Cytidine deaminase offered a binder a site of mixed character: a helix carrying both acidic and greasy side chains, beside strand and loop segments where much of what can be reached is backbone. A binder there had to bury hydrophobic surface, answer negative charge and still satisfy polar backbone groups. The binder here was a nanobody. The structures and the verdicts on each variant were all computed; no binding was measured.

Target, cytidine deaminase: MATTDLIELAIETSKQAYVPYSHFPVGAVLVAKDGNIYTGVNIENASYPLTNCGERTAIFKAVSEGQREFSELIVYGQTEKPISPCGACRQVMVEFFEQDLKVTLVAKDKSTVEMTVGELLPYSFTDLN
Binder, starting nanobody: QVQLVESGGGLVQAGDSLRLACAASGITLSKYLVGWFRQAPGKEREYIARIESSDGSTYYADSVKGRYTISRDNAKNTAYLQMNSLKPEDTANYYCAALRVLRDSSEGPYKQYWGQGTQVTVSS

Predicted structure:
Amino acid sequence: MATTDLIELAIETSKQAYVPYSHFPVGAVLVAKDGNIYTGVNIENASYPLTNCGERTAIFKAVSEGQREFSELIVYGQTEKPISPCGACRQVMVEFFEQDLKVTLVAKDKSTVEMTVGELLPYSFTDLN
Amino acid sequence: QVQLVESGGGLVQAGDSLRLACAASGITLSKYLVGWFRQAPGKEREYIARIESSDGSTYYADSVKGRYTISRDNAKNTAYLQMNSLKPEDTANYYCAALRVLRDSSEGPYKQYWGQGTQVTVSS
């Protein structure tokens, strides 16, 4: 349980979610290799395709501030099993993260699954080379 | 006023040991996730060790695992990094940081503080 404080941060972060349509808050904590922390929550829109997930909110915040190297991502949702990131968020992860970056997925009861980015999106659409 | 002050750095030879200290004032360090970081010349800062506030669980980067030990002395409000079997590639400026989750706070979900760093130089 080496990430207990970061799991609690993801839970506390989720309380800031803007989820008037789904009522399903998600909190994300992204740790950069330099030690900086970037938090994100899902931010819903009445035009659903404009909704931004918590994972992407944290990633885009970090990237917009110049971060390119990351050590771990924690994602919390009030689910019975550890939350499953959507496909769009998995694609954003592969754009910016190493294949072996650890993602900790956290359920309502704080049970976890740890996966790598490569496990979340195998044989992913990466650079066209 | 919150301060984290690192000490214990210096010039040592390969194979030596050093203990770094991170003394805190203005906060109660036992309530914080404490991390040690290092920045070698020309490289990005890297996260090398942390100790959890909740149960004292520790984490180490692969580059230092087995050689470094993070610990905390709550009575002295100080965290430590014991560094053994030092190598020239361990030469870096070493920083501590402390992070605490803030529950239901208008100031956001956490606070984080950084020290100013202490230099460790390992000669061959």

Numbering ran sequentially along each chain, so the nanobody positions are not those of an antibody scheme. In the starting model, CDR1 and CDR2 of the binder met the start of the target's first helix, around Asp5. CDR3 lay further along that helix, near Leu9 and Glu12, and reached across to the strand residue Ile37. Framework residues covered Asp34 and Gly35. Each variant below was built on the baseline, meaning the best design up to that point.

The first variant carried Arg100 to Glu, in CDR3. Arg100 had no steady contact with the target. Predicted binding was greatly reduced, and the model no longer placed residue 100 with any confidence. The contacts did not explain the size of the drop, though exchanging a positive for a negative charge near an acidic helix was probably unhelpful. The baseline stayed as it was.

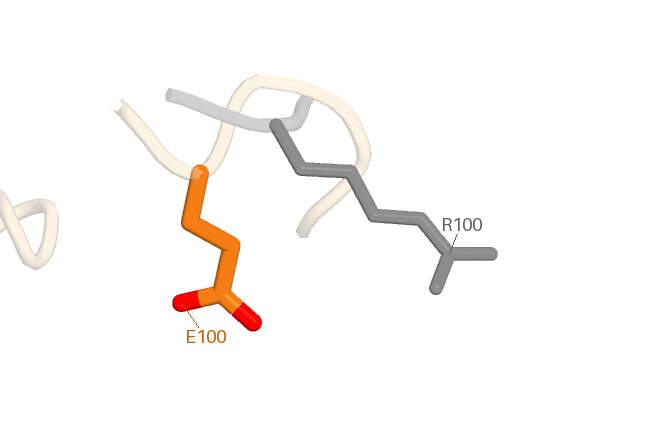
Arg100 to Glu in CDR3, with the old side chain in gray and the new one in orange; no target residue, which would be blue, is close enough to be drawn. Each close-up shows one of several predicted models, with close polar atoms joined by dashes; the text goes by what most predictions agree on, which may be fewer bonds.

The next variant changed Leu99 to Ile, also in CDR3. Leu99 had rested against the target's Ile37, one greasy side chain on another. The mutation was predicted to be strongly deleterious, and Ile99 had no reliable placement. Both residues are hydrophobic and equal in size, so the difference probably lay in shape, with the branch closer to the backbone in isoleucine. The baseline was kept.

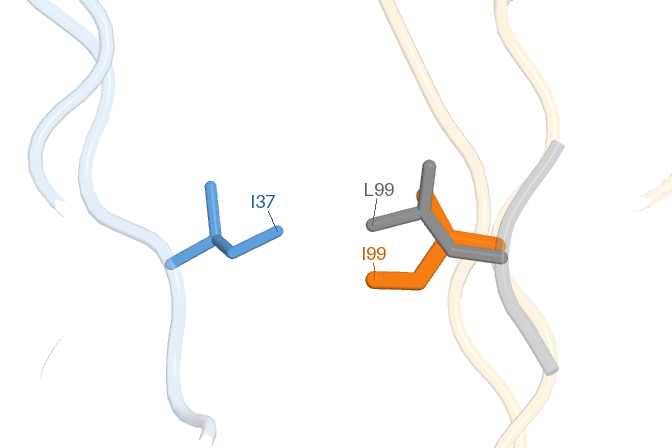
Leu99 to Ile in CDR3, beside Ile37 of the target.

In CDR1, Leu33 to Thr was tried. Leu33 had covered Asp5 and Leu6 near the start of the helix. The modelled interaction became far weaker, and the position of Thr33 was left uncertain. Threonine is smaller and more polar, so it probably could not replace the hydrophobic cover that leucine gave to Leu6. The baseline did not change.

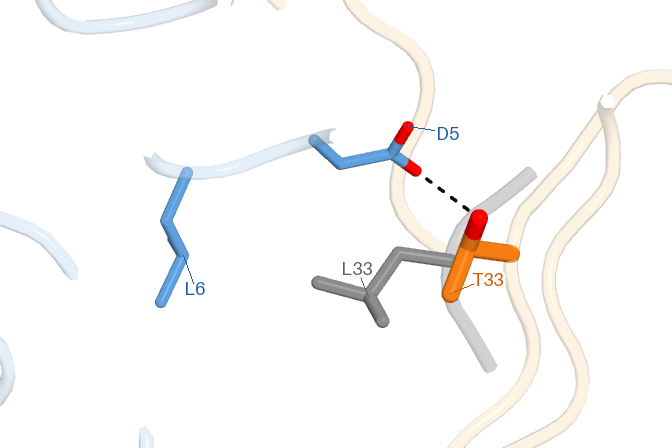
Leu33 to Thr in CDR1, beside Asp5 and Leu6 of the target.

A triple variant combined Glu52 to Asp in CDR2 with Val101 to Ile and Tyr110 to Asp in CDR3. Glu52 had touched Thr3, Thr4 and Asp5, and its side chain hydrogen-bonded to the backbone of Thr4 and Asp5 despite sitting close to the like charge of Asp5. Val101 had packed against Glu8, Leu9 and Glu12. Tyr110 had covered Leu9, Ile37 and Thr39 and hydrogen-bonded to the backbone of Ile37. By the score, the triple variant was far inferior to the baseline, which was retained. None of the three new residues was confidently placed. Putting a small charged residue where an aromatic ring had covered Leu9 and Ile37 was a likely contributor, but the three effects could not be separated.

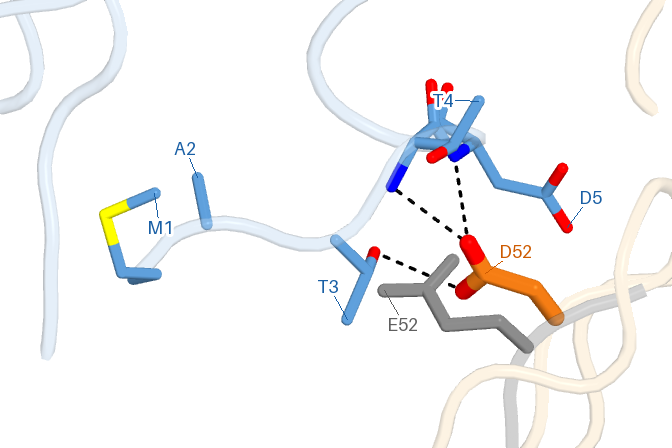
Glu52 to Asp in CDR2, beside Met1, Ala2, Thr3, Thr4 and Asp5 of the target.

Another triple variant stayed within CDR3: Val101 to Ile, Arg103 to Glu and Pro109 to Tyr. Val101 had the contacts just described, Arg103 had formed a salt bridge with Glu8 and lain against Glu12, and Pro109 had packed on Leu9 and Glu12. Predicted binding fell sharply, and the baseline stood. All three new side chains lacked a dependable position. Glu103 would have put a negative charge where the target already had two, which probably hurt, although the other changes may have contributed.

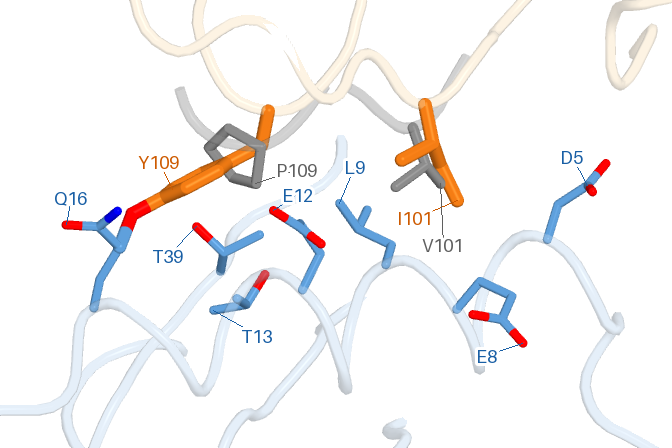
Val101 to Ile and Pro109 to Tyr in CDR3, beside Asp5, Glu8, Leu9, Glu12, Thr13, Gln16 and Thr39 of the target.

Thr58 to Val came next, in CDR2. Thr58 had no steady contact with the target. The mutation was predicted to be neutral, and the baseline was left unchanged. Val58 made no steady contact either. Elsewhere, the binder's Glu44 came near the like charge of Glu69, and Glu52 gave up its hydrogen bond to the backbone of Asp5. A near-silent result suited a position that did not touch the target.

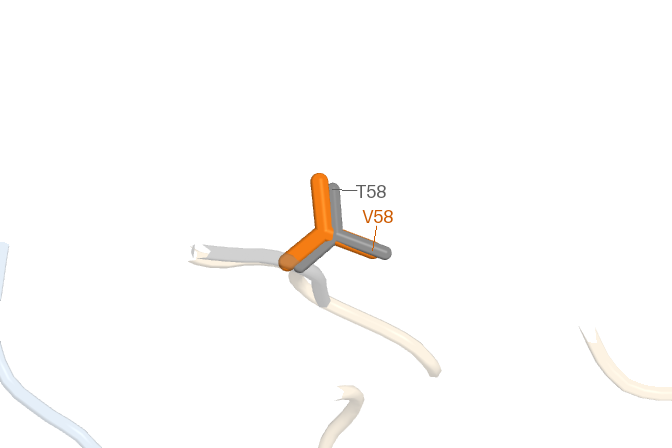
Thr58 to Val in CDR2, with no target residue close enough to be drawn.

At Ser53, in CDR2, the mutation was to Lys. The serine had hydrogen-bonded to Asp5 through both its backbone and its side chain. Predicted binding was reduced, and the baseline was not replaced. On paper Lys53 looked well engaged: it kept the backbone hydrogen bond, packed on Asp5 and formed salt bridges with Asp5 and Glu8. The added contacts therefore did not account for the result; the cost of fitting a long side chain where a small one had sat is one possible reason.

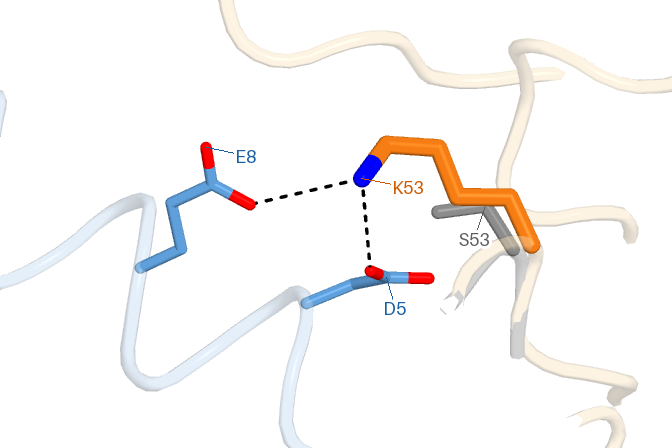
Ser53 to Lys in CDR2, beside Asp5 and Glu8 of the target.

The same serine was then changed to Tyr, again replacing a small residue that hydrogen-bonded to Asp5. This variant was predicted to bind much more weakly than the baseline, which remained in place. Tyr53 could not be placed reliably. Its bulk was the likeliest problem, in keeping with the lysine result.

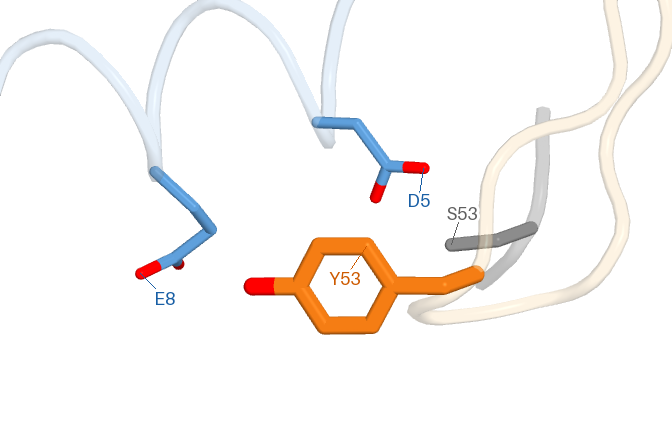
Ser53 to Tyr in CDR2, beside Asp5 and Glu8 of the target.

Near the end of CDR3, Gln112 was mutated to Trp. Gln112 had only grazed Gly35 and Ile37. The mutation was predicted to diminish binding severely, so the baseline held. Trp112 had no trustworthy position. A large aromatic side chain was probably too bulky for the space beside the strand.

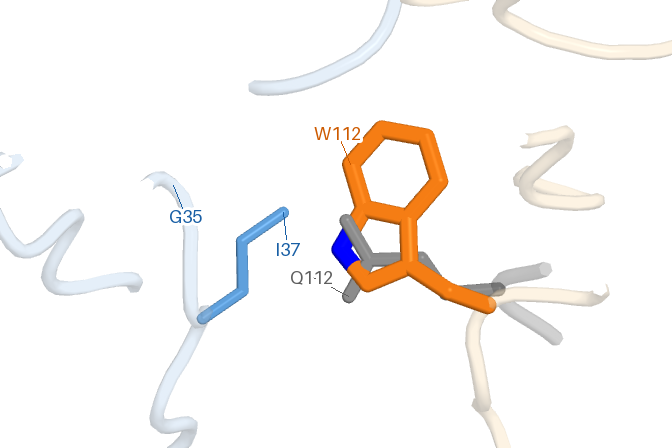
Gln112 to Trp in CDR3, beside Gly35 and Ile37 of the target.

Arg103 to Lys, in CDR3, kept the positive charge that had paired with Glu8 and lain against Glu12. Predicted binding was improved, and Lys103 was carried forward into the baseline. The lysine retained both contacts, while Tyr47 no longer packed on Val31 and Glu52 lacked its hydrogen bond to the backbone of Asp5. Retaining the charge explained why the site tolerated the change, but the contacts did not show why lysine was superior to arginine.

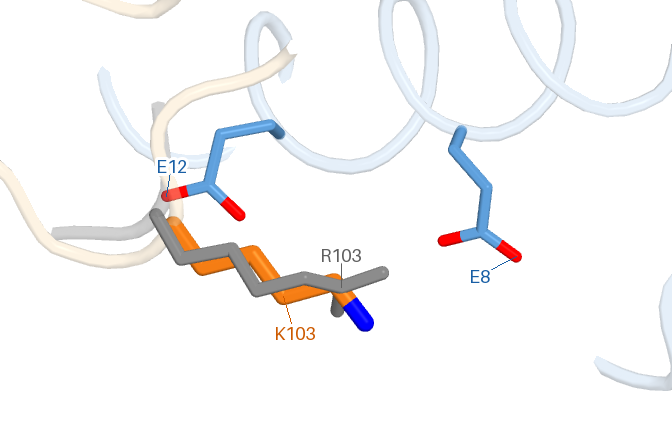
Arg103 to Lys in CDR3, beside Glu8 and Glu12 of the target.

On that new baseline, a variant joined Ser53 to Arg in CDR2 with Leu102 to Ile and Pro109 to His in CDR3. Ser53 had its hydrogen bonds to Asp5, Leu102 only skimmed Glu12, and Pro109 packed on Leu9 and Glu12. The modelled interaction was much weaker, and the baseline was kept. None of the new side chains had a confident placement. Arg53 was another long residue in place of the serine, which may have mattered, but the trio could not be untangled.

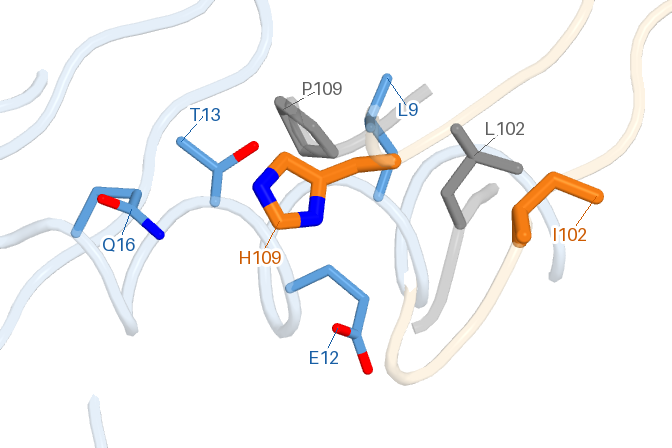
Pro109 to His and Leu102 to Ile in CDR3, beside Leu9, Glu12, Thr13 and Gln16 of the target.

Val101 to Ile was then tested alone. Val101 sat in CDR3 against Glu8, Leu9 and Glu12. Predicted binding was reduced, and the baseline stood. Ile101 held those three contacts and added Asp5, and Glu52 packed on Asp5, but Trp114 let go of Gly35. The extra bulk may have shifted the fit slightly, so that more contact at this residue did not mean a better interface.

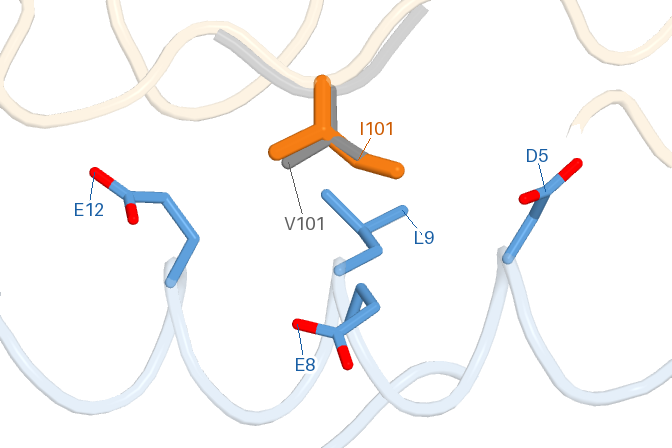
Val101 to Ile in CDR3, beside Asp5, Glu8, Leu9 and Glu12 of the target.

Asp104 to Arg reversed a charge in CDR3. Asp104 had made a backbone hydrogen bond to Glu12 and a salt bridge with Lys15, while lying close to the like charge of Glu12. By the score, the variant was far inferior, and the baseline did not move. Arg104 did little more than brush Glu12. The aspartate's pairing with Lys15 was gone, and a positive side chain would be expected to repel that lysine.

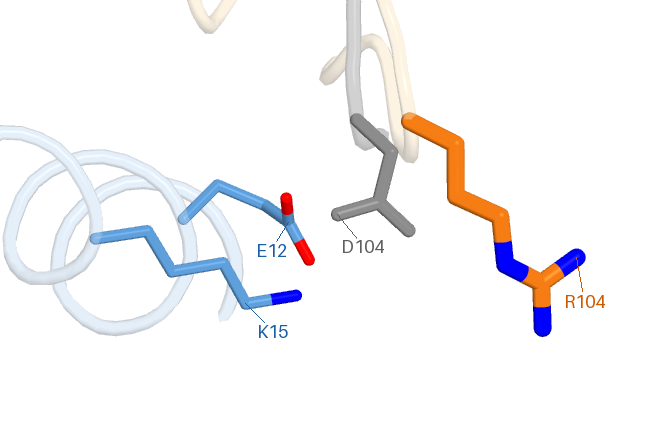
Asp104 to Arg in CDR3, beside Glu12 and Lys15 of the target.

Thr58, the CDR2 residue with no steady target contact, was next changed to Gln. The mutation was predicted to be beneficial, and Gln58 joined the baseline. It made no steady contact with the target either, and no other contact changed. The gain was left unexplained by the interface.

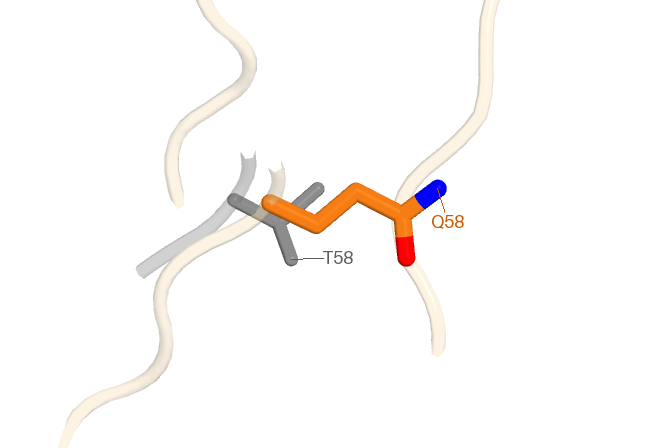
Thr58 to Gln in CDR2, with no target residue close enough to be drawn.

The following variant combined Tyr59 to Ser in CDR2 with Leu102 to Tyr and Glu107 to Ser in CDR3. Tyr59 had packed on Thr3, Leu102 had only skimmed Glu12, and Glu107 had no steady contact. Together the mutations were predicted to boost binding, and all three entered the baseline. Ser59 and Ser107 made no steady contact, and Tyr102 touched Glu12 only lightly. Glu52 regained its hydrogen bond to the backbone of Asp5, while Leu99 no longer packed on Ile37. No single mutation could be credited, and the contacts gave no clear reason for the gain.

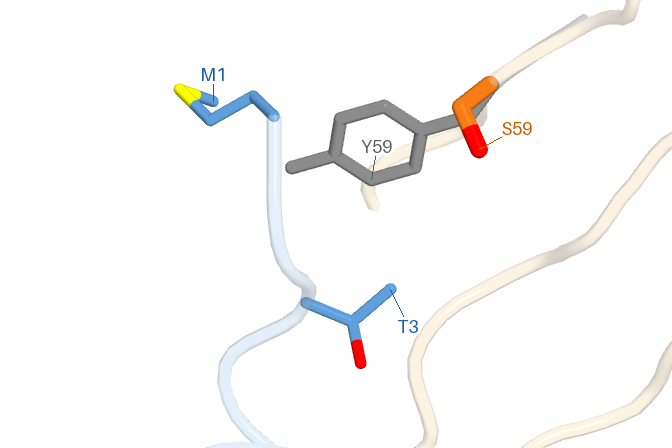
Tyr59 to Ser in CDR2, beside Met1 and Thr3 of the target.

Lys103 to Asn returned to the charged position in CDR3, where the lysine now lay against Glu12. Predicted binding dropped heavily, and the baseline was retained. Asn103 had no steady contact; Val101 moved from Glu12 to Asp5, and Pro109 lost Leu9. Asparagine is shorter and uncharged, so it probably could not answer the acidic helix as lysine did.

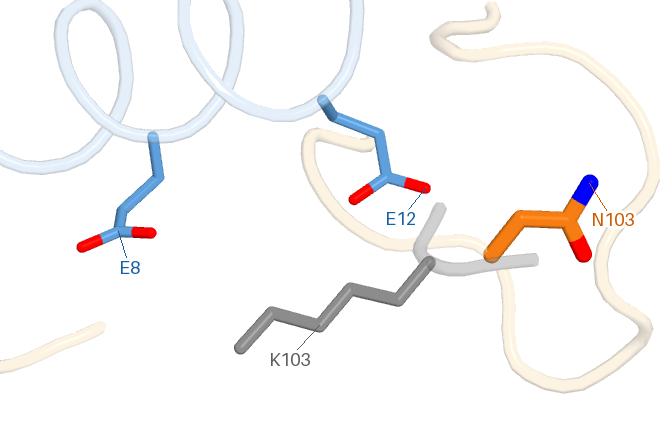
Lys103 to Asn in CDR3, beside Glu8 and Glu12 of the target.

Leu33 to Tyr revisited CDR1, where the leucine still covered Asp5 and Leu6. The variant was predicted to be much worse than the baseline, which was kept. Tyr33 packed on Asp5 but not on Leu6. With threonine also disfavoured, the site seemed to want a hydrophobic side chain of about leucine's size.

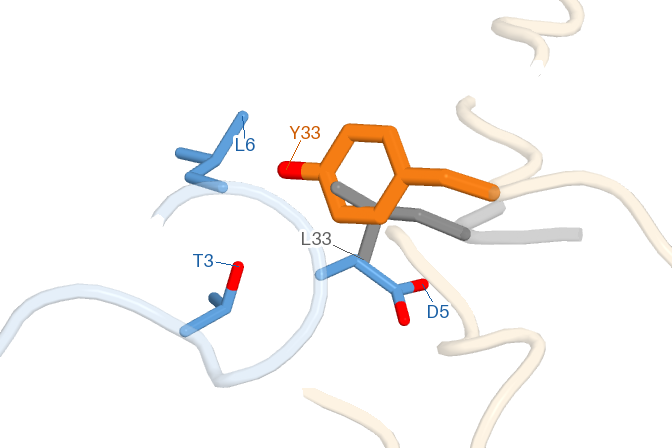
Leu33 to Tyr in CDR1, beside Thr3, Asp5 and Leu6 of the target.

The best design overall therefore carried Thr58 to Gln, Tyr59 to Ser, Leu102 to Tyr, Arg103 to Lys and Glu107 to Ser. Its predicted binding was far better than that of the starting nanobody, with a confidently modelled interface.

Final nanobody: QVQLVESGGGLVQAGDSLRLACAASGITLSKYLVGWFRQAPGKEREYIARIESSDGSQSYADSVKGRYTISRDNAKNTAYLQMNSLKPEDTANYYCAALRVYKDSSSGPYKQYWGQGTQVTVSS

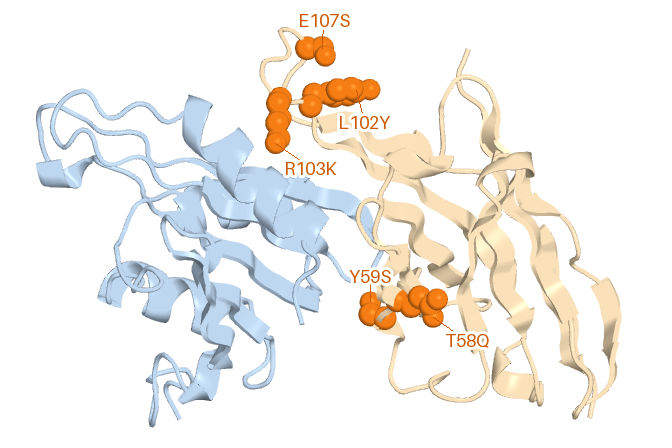
The whole final complex, with the target in pale blue, the binder in pale orange and the side chains that differ from the start as orange spheres.

For this target, the predictions favored a compact hydrophobic residue at 33, where leucine covered Leu6 and both threonine and tyrosine fared much worse. They favored a small serine at 53, hydrogen-bonded to Asp5; lysine and tyrosine each scored lower there, even though lysine gained salt bridges. At 101, valine was preferred to isoleucine. At 103, a positive side chain suited the acidic helix, with lysine ahead of arginine and asparagine far behind. Asp104, near Lys15, was best not reversed in charge, and a bulky tryptophan at 112 was best avoided.

Other lessons were less certain. Leu99 was preferred to isoleucine in the starting design, yet its contact with Ile37 was absent from the final model. Glu52, Pro109 and Tyr110 kept prominent contacts at the end, but were changed only alongside other residues, so their individual worth was not isolated. Position 58 showed that a residue without steady target contact could still shift the prediction, and the benefit of the changes at 59, 102 and 107 belonged to the three together.